User: The target is NrdH-redoxin from Bacillota: MAHKVEVYVQPGCADCRQAEEFLRELGIPFESYDVTADPEAYDRLVNRYESRVTATVVIDGQVFRGFGRNREAIARALQD

The starting binder is a nanobody: QVQLVESGGGLVQAGGSLRLSCAASGSTYSYGLMGWYRQAPGKQRELVAAINRDGIPYYADSVKGRFTISRDNAKNTVYLQMNSLKPGDTAVYYCNLFGSIRFGLDNYWGQGTQVTVSS

Where is the site?

Reply: It spans the target's helical residues P39, E40, Y42, D43 and L45 to N47, and its loop residues Q10 to C13, V35 to A37 and R52 to T54. Numbering is sequential along each chain, without an antibody scheme. All structures and binding effects here are model predictions, so experiments might show something different.

User: Estimate whether G32V+F98A+N107Q improves, impairs, or maintains binding.

Reply: It likely improves binding greatly. The starting nanobody has no reliably predicted placement, whereas this candidate settles with V32 in CDR1 against target T36, and A98 and Q107 in CDR3 against target Y42 and V46, respectively. Valine adds nonpolar surface and alanine may leave room for the target's tyrosine ring, though no single change can take the credit. This becomes the current lead.

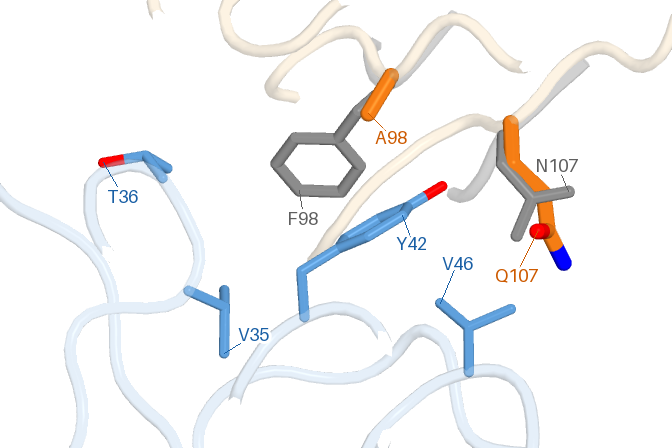
F98A and N107Q are shown with target V35, T36, Y42 and V46, with old side chains gray, new ones orange and target residues blue. Each close-up shows one of several predicted models, with close polar atoms joined by dashes; only those that persist from model to model count as bonds in the text.

User: Does A50W+G104Y enhance binding to the target?

Reply: No, it reduces predicted binding, so the lead stays. In CDR2, W50 rests on target P39 as alanine does. In CDR3, Y104 lies against target R52, replacing glycine's backbone hydrogen bond to target Q10. Despite gains elsewhere, binder L47 loses target D43 and binder N96 loses target Y42, suggesting that the added bulk disturbs the fit along the helix.

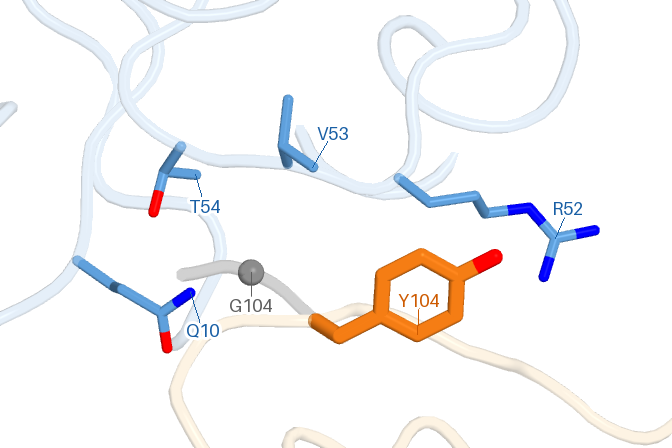
G104Y is shown with target Q10, R52, V53 and T54.

User: What does Y31F+L33S+Y58N do to affinity?

Reply: It sharply reduces predicted affinity, and the changes are dropped. In the current lead, binder L33 touches target T36, P39 and Y42, while binder Y58 covers target P39 and E40 and hydrogen-bonds to the latter. Binder Y31 has no stable contact. The candidate cannot be placed with confidence, so which change matters is unclear.

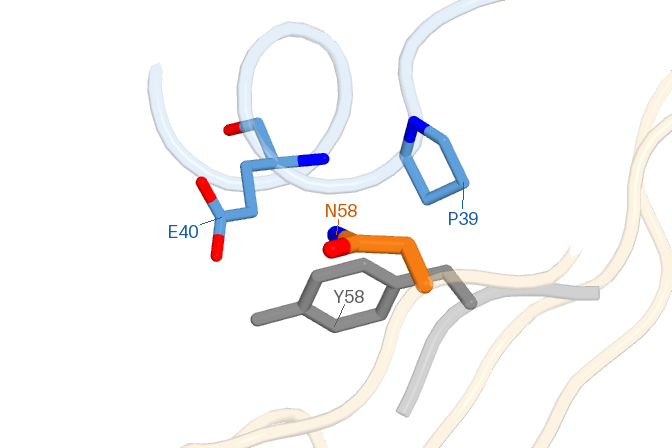
Y58N is shown with target P39 and E40.

User: Estimate how L33T+N96L+A98F+I101S affects binding.

Reply: It likely impairs binding severely, leaving the lead in place. Binder T33 reaches only target P39, L96 gives up asparagine's hydrogen bond to target Y42, and S101 merely grazes target Q10, without the earlier backbone bond. Binder F98 still meets target Y42, but its bulk may displace CDR3, which also loses backbone bonds from F103 and G104.

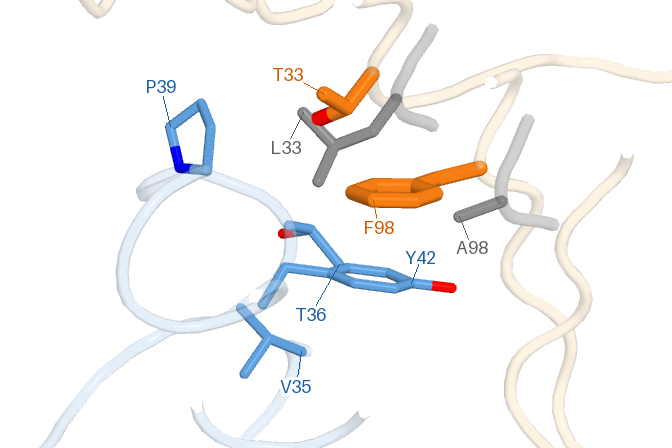
L33T and A98F appear beside target V35, T36, P39 and Y42.

User: Does D54A+Y58N+D106Y enhance binding?

Reply: No, predicted binding is about the same, and the lead is kept. Binder position 54 has no steady contact either way. Binder N58 retains target P39 but loses E40, and binder Y106 trades a salt bridge with target R52 for a backbone hydrogen bond to target Y42. Framework R45 gains a salt bridge with target D43, so gains and losses may cancel.

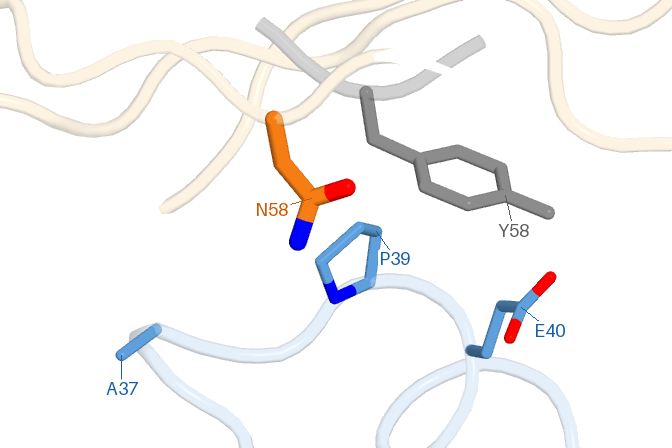
Y58N appears beside target A37, P39 and E40.

User: What does N96L+D106E do to affinity?

Reply: It leaves predicted affinity roughly alone, so neither change is adopted. Binder L96 lies against target Y42 without asparagine's hydrogen bond, and binder E106, though still acidic, loses the salt bridge to target R52. Neither interaction seems essential, although a new bond from binder N52 to the backbone of target A37 may compensate.

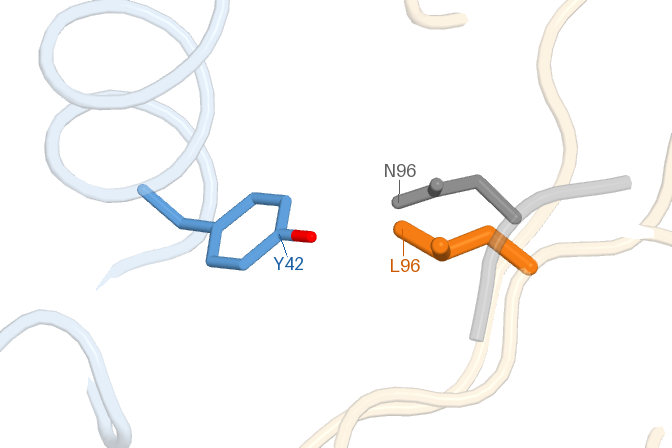
N96L is shown with target Y42.

User: Estimate whether A98G+R102L improves, impairs, or maintains binding.

Reply: It likely impairs binding, and the lead stands. Binder A98 sets its methyl group against target Y42, which glycine hardly reaches. Binder L102 loses arginine's faint contact with target Q10. Lost packing or a more flexible CDR3 could be responsible, but the two changes are not separated.

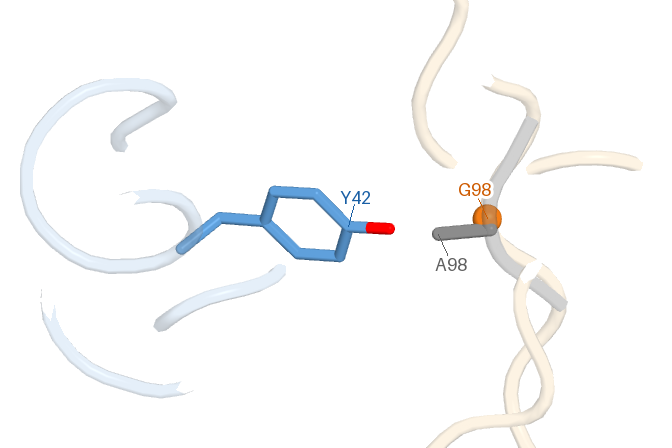
A98G is shown with target Y42.

User: Does Y58K+L105Y enhance binding?

Reply: No, it greatly reduces predicted binding and is set aside. Binder L105 nestles against target V35 and Y42 and pairs backbone to backbone with target R52. Tyrosine keeps Y42 and a bond to R52 but loses V35. Binder K58 leaves target P39 and E40 for a salt bridge with target D38, and the nanobody shifts. The aromatic ring may fit poorly in leucine's space.

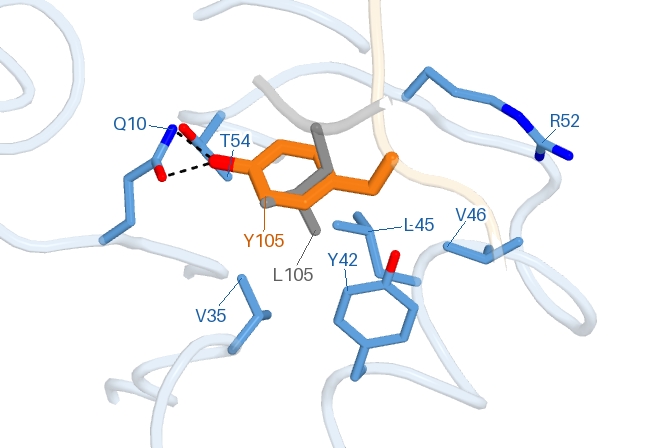
L105Y appears among target Q10, V35, Y42, L45, V46, R52 and T54.

User: What does F103G+G104E do to affinity?

Reply: It reduces predicted affinity, so the lead is unchanged. Binder G103 keeps the backbone pairing with target T54, while binder E104 leans on target V53. Backbone bonds to target Q10 vanish from binder positions 101 and 104, which suggests a less securely anchored CDR3.

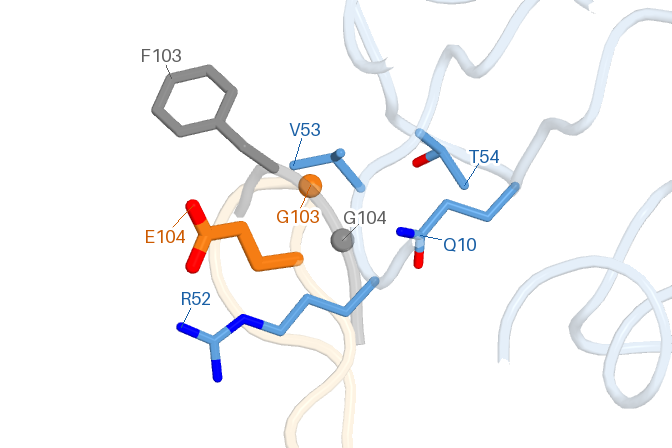
F103G and G104E are shown with target Q10, R52, V53 and T54.

User: Estimate how N52T+Y58N+R102N+D106Y affects binding.

Reply: It likely improves binding, and this candidate becomes the current lead. Binder T52 skims target T36 and A37 as asparagine does, and N102 has no steady contact. Binder N58 again keeps only target P39, and Y106 swaps the salt bridge for a backbone bond to target Y42. The backbones of binder G99 and F103 gain bonds to target Y42 and Q10, respectively. Since Y58N+D106Y is about neutral alongside D54A, N52T or R102N may help, perhaps through loop shape.

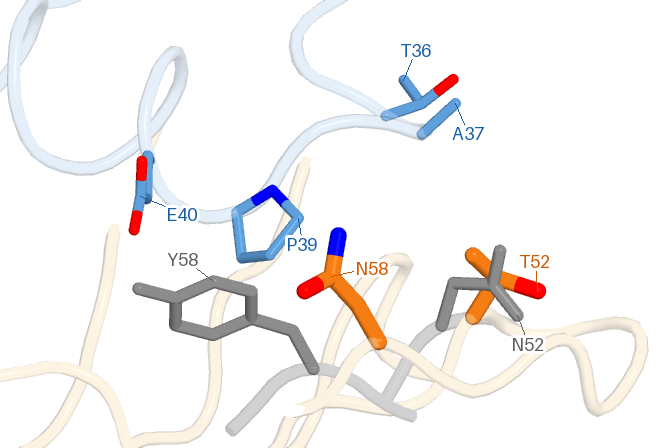
Y58N and N52T appear beside target T36, A37, P39 and E40.

User: Does V32D+S100V+Y106R enhance binding?

Reply: No, predicted binding falls steeply, and the lead stays. Binder D32 puts a charge against target T36 in place of a nonpolar group, and V100 touches target Q10 without serine's hydrogen bond. Binder R106 preserves the backbone bond to target Y42, but F103 loses target Q10 and G12. Partly burying an acid and removing the hydroxyl are both plausible costs.

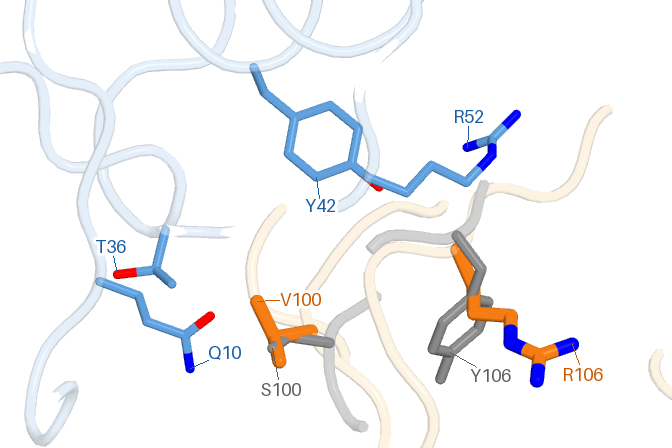
Y106R and S100V are shown with target Q10, T36, Y42 and R52.

User: What does S100Q+F103D do to affinity?

Reply: It greatly reduces predicted affinity, so both changes are dropped. In the current lead, binder F103 covers target Q10, G12 and C13, whereas aspartate makes no lasting contact. Binder Q100 loses the hydrogen bond to target Q10, and L105 slips off target V35. This target loop appears to suit a short hydrogen-bonding side chain with a broad nonpolar one nearby.

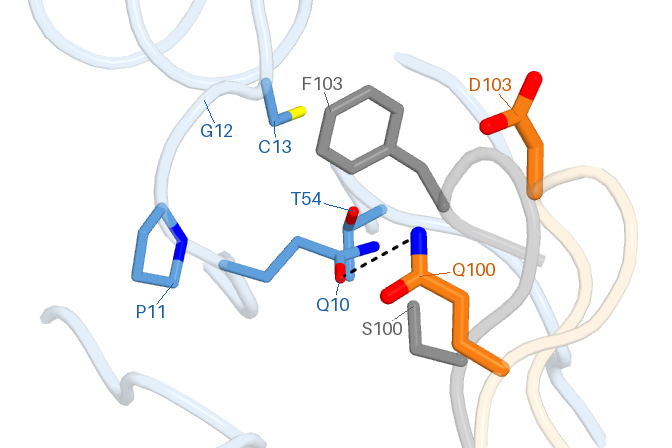
F103D and S100Q appear among target Q10, P11, G12, C13 and T54.

User: Estimate whether A50L+N58D+G99I+S100T improves, impairs, or maintains binding.

Reply: It likely impairs binding badly, and the lead holds. Binder L50 reaches target Y42 as well as P39, but D58 brings a negative charge close to target E40, probably causing repulsion. Binder I99 loses glycine's backbone bond to target Y42. Binder T100 touches target Q10 without serine's hydrogen bond, despite also having a hydroxyl. Any of these could contribute.

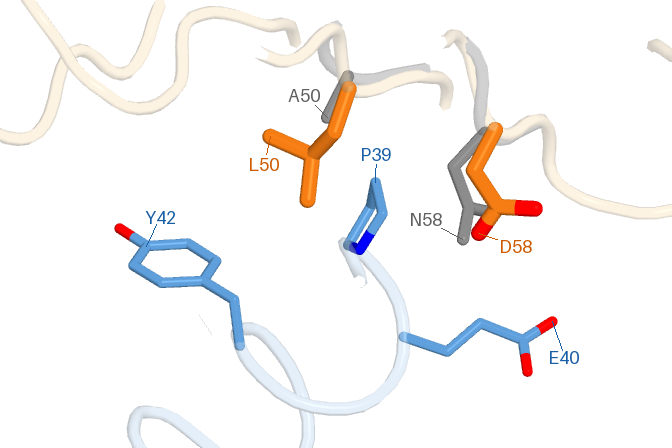
N58D and A50L are shown with target P39, E40 and Y42, with the old binder laid onto the new pose.

User: Does I101R+G104E enhance binding?

Reply: Yes, it enhances predicted binding, making this the current lead. The contacts do not explain why: before and after, binder position 101 has no steady partner and position 104 only brushes target R52. G104E also occurs in the weaker candidate with F103G, so its effect may depend on its neighbors, or the accompanying changes may decide both outcomes.

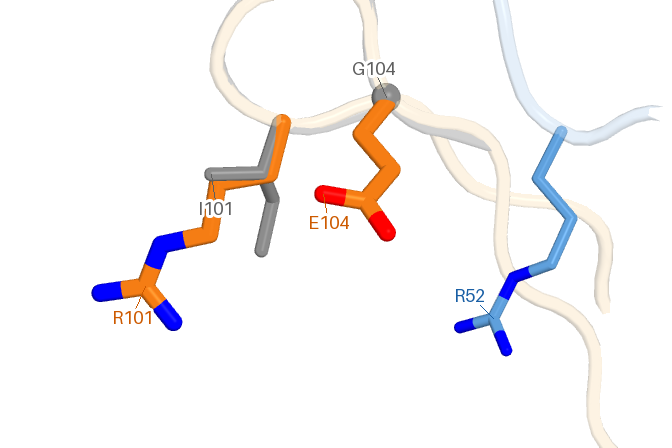
G104E and I101R are shown with target R52.

User: What does A98R+L105F+Y106E do to affinity?

Reply: It sharply reduces predicted affinity, and the lead is retained. No dependable binding arrangement emerges. In the current lead, all three binder positions engage target Y42, and L105 also touches target V35, V46 and R52. Larger side chains at binder positions 98 and 105 may overcrowd this patch, consistent with the candidates containing A98F or L105Y.

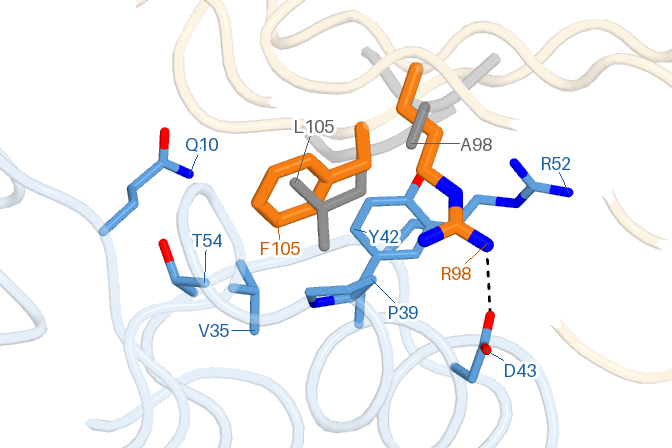
L105F and A98R appear among target Q10, V35, P39, Y42, D43, R52 and T54.

User: Estimate how T28I+L33S+M34V affects binding.

Reply: It likely improves binding, and all three CDR1 changes carry forward. Binder positions 28 and 34 have no stable contact either way, and S33 only grazes target P39, giving up leucine's wider packing. Framework Y37 gains hydrogen bonds to target D43 and N47, and framework L47 now meets D43, while binder R45 and Q107 lose contacts along that helix. The nanobody may sit better as a result. L33S also belongs to an earlier, much weaker candidate, so context seems to matter.

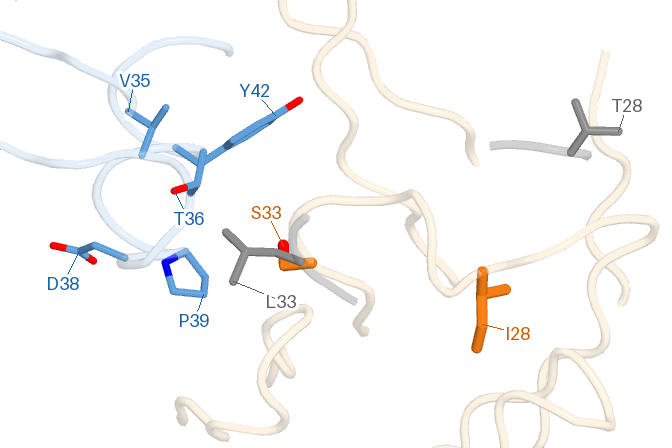
L33S and T28I appear beside target V35, T36, D38, P39 and Y42.

User: Which design is best overall?

Reply: That last candidate, predicted to bind far better than the start: QVQLVESGGGLVQAGGSLRLSCAASGSIYSYVSVGWYRQAPGKQRELVAAITRDGIPNYADSVKGRFTISRDNAKNTVYLQMNSLKPGDTAVYYCNLAGSRNFELYQYWGQGTQVTVSS

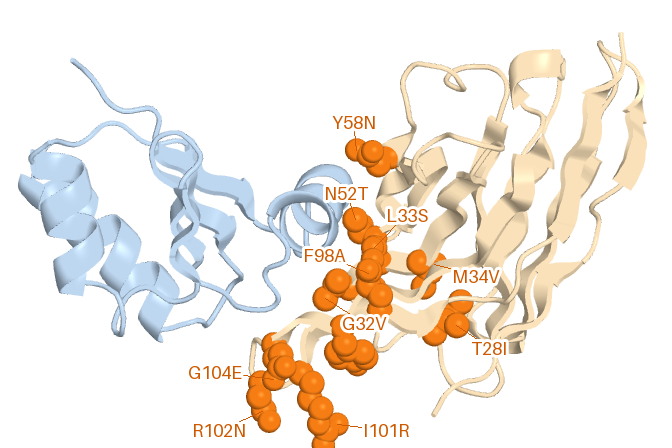
The whole final complex shows the target in pale blue, the binder in pale orange and side chains that differ from the start as orange spheres.

User: What does this target want from a binder?

Reply: The predictions favor a close fit around target Y42: a small alanine at binder position 98, leucine at 105, packing from V32 and Q107, and backbone bonds from G99 and Y106. At the target's Q10 to C13 loop, they favor binder S100 for its hydrogen bond and F103 for its aromatic surface. Binder L47, A50, T52 and N58 surround target P39, while binder Y37 bonds to target D43 and N47.

They disfavor candidates with bulk or glycine at binder position 98, aromatic rings at 105, replacements for S100, or aspartate at 32, 58 or 103. Because every candidate combines changes, these preferences for individual positions remain inferences.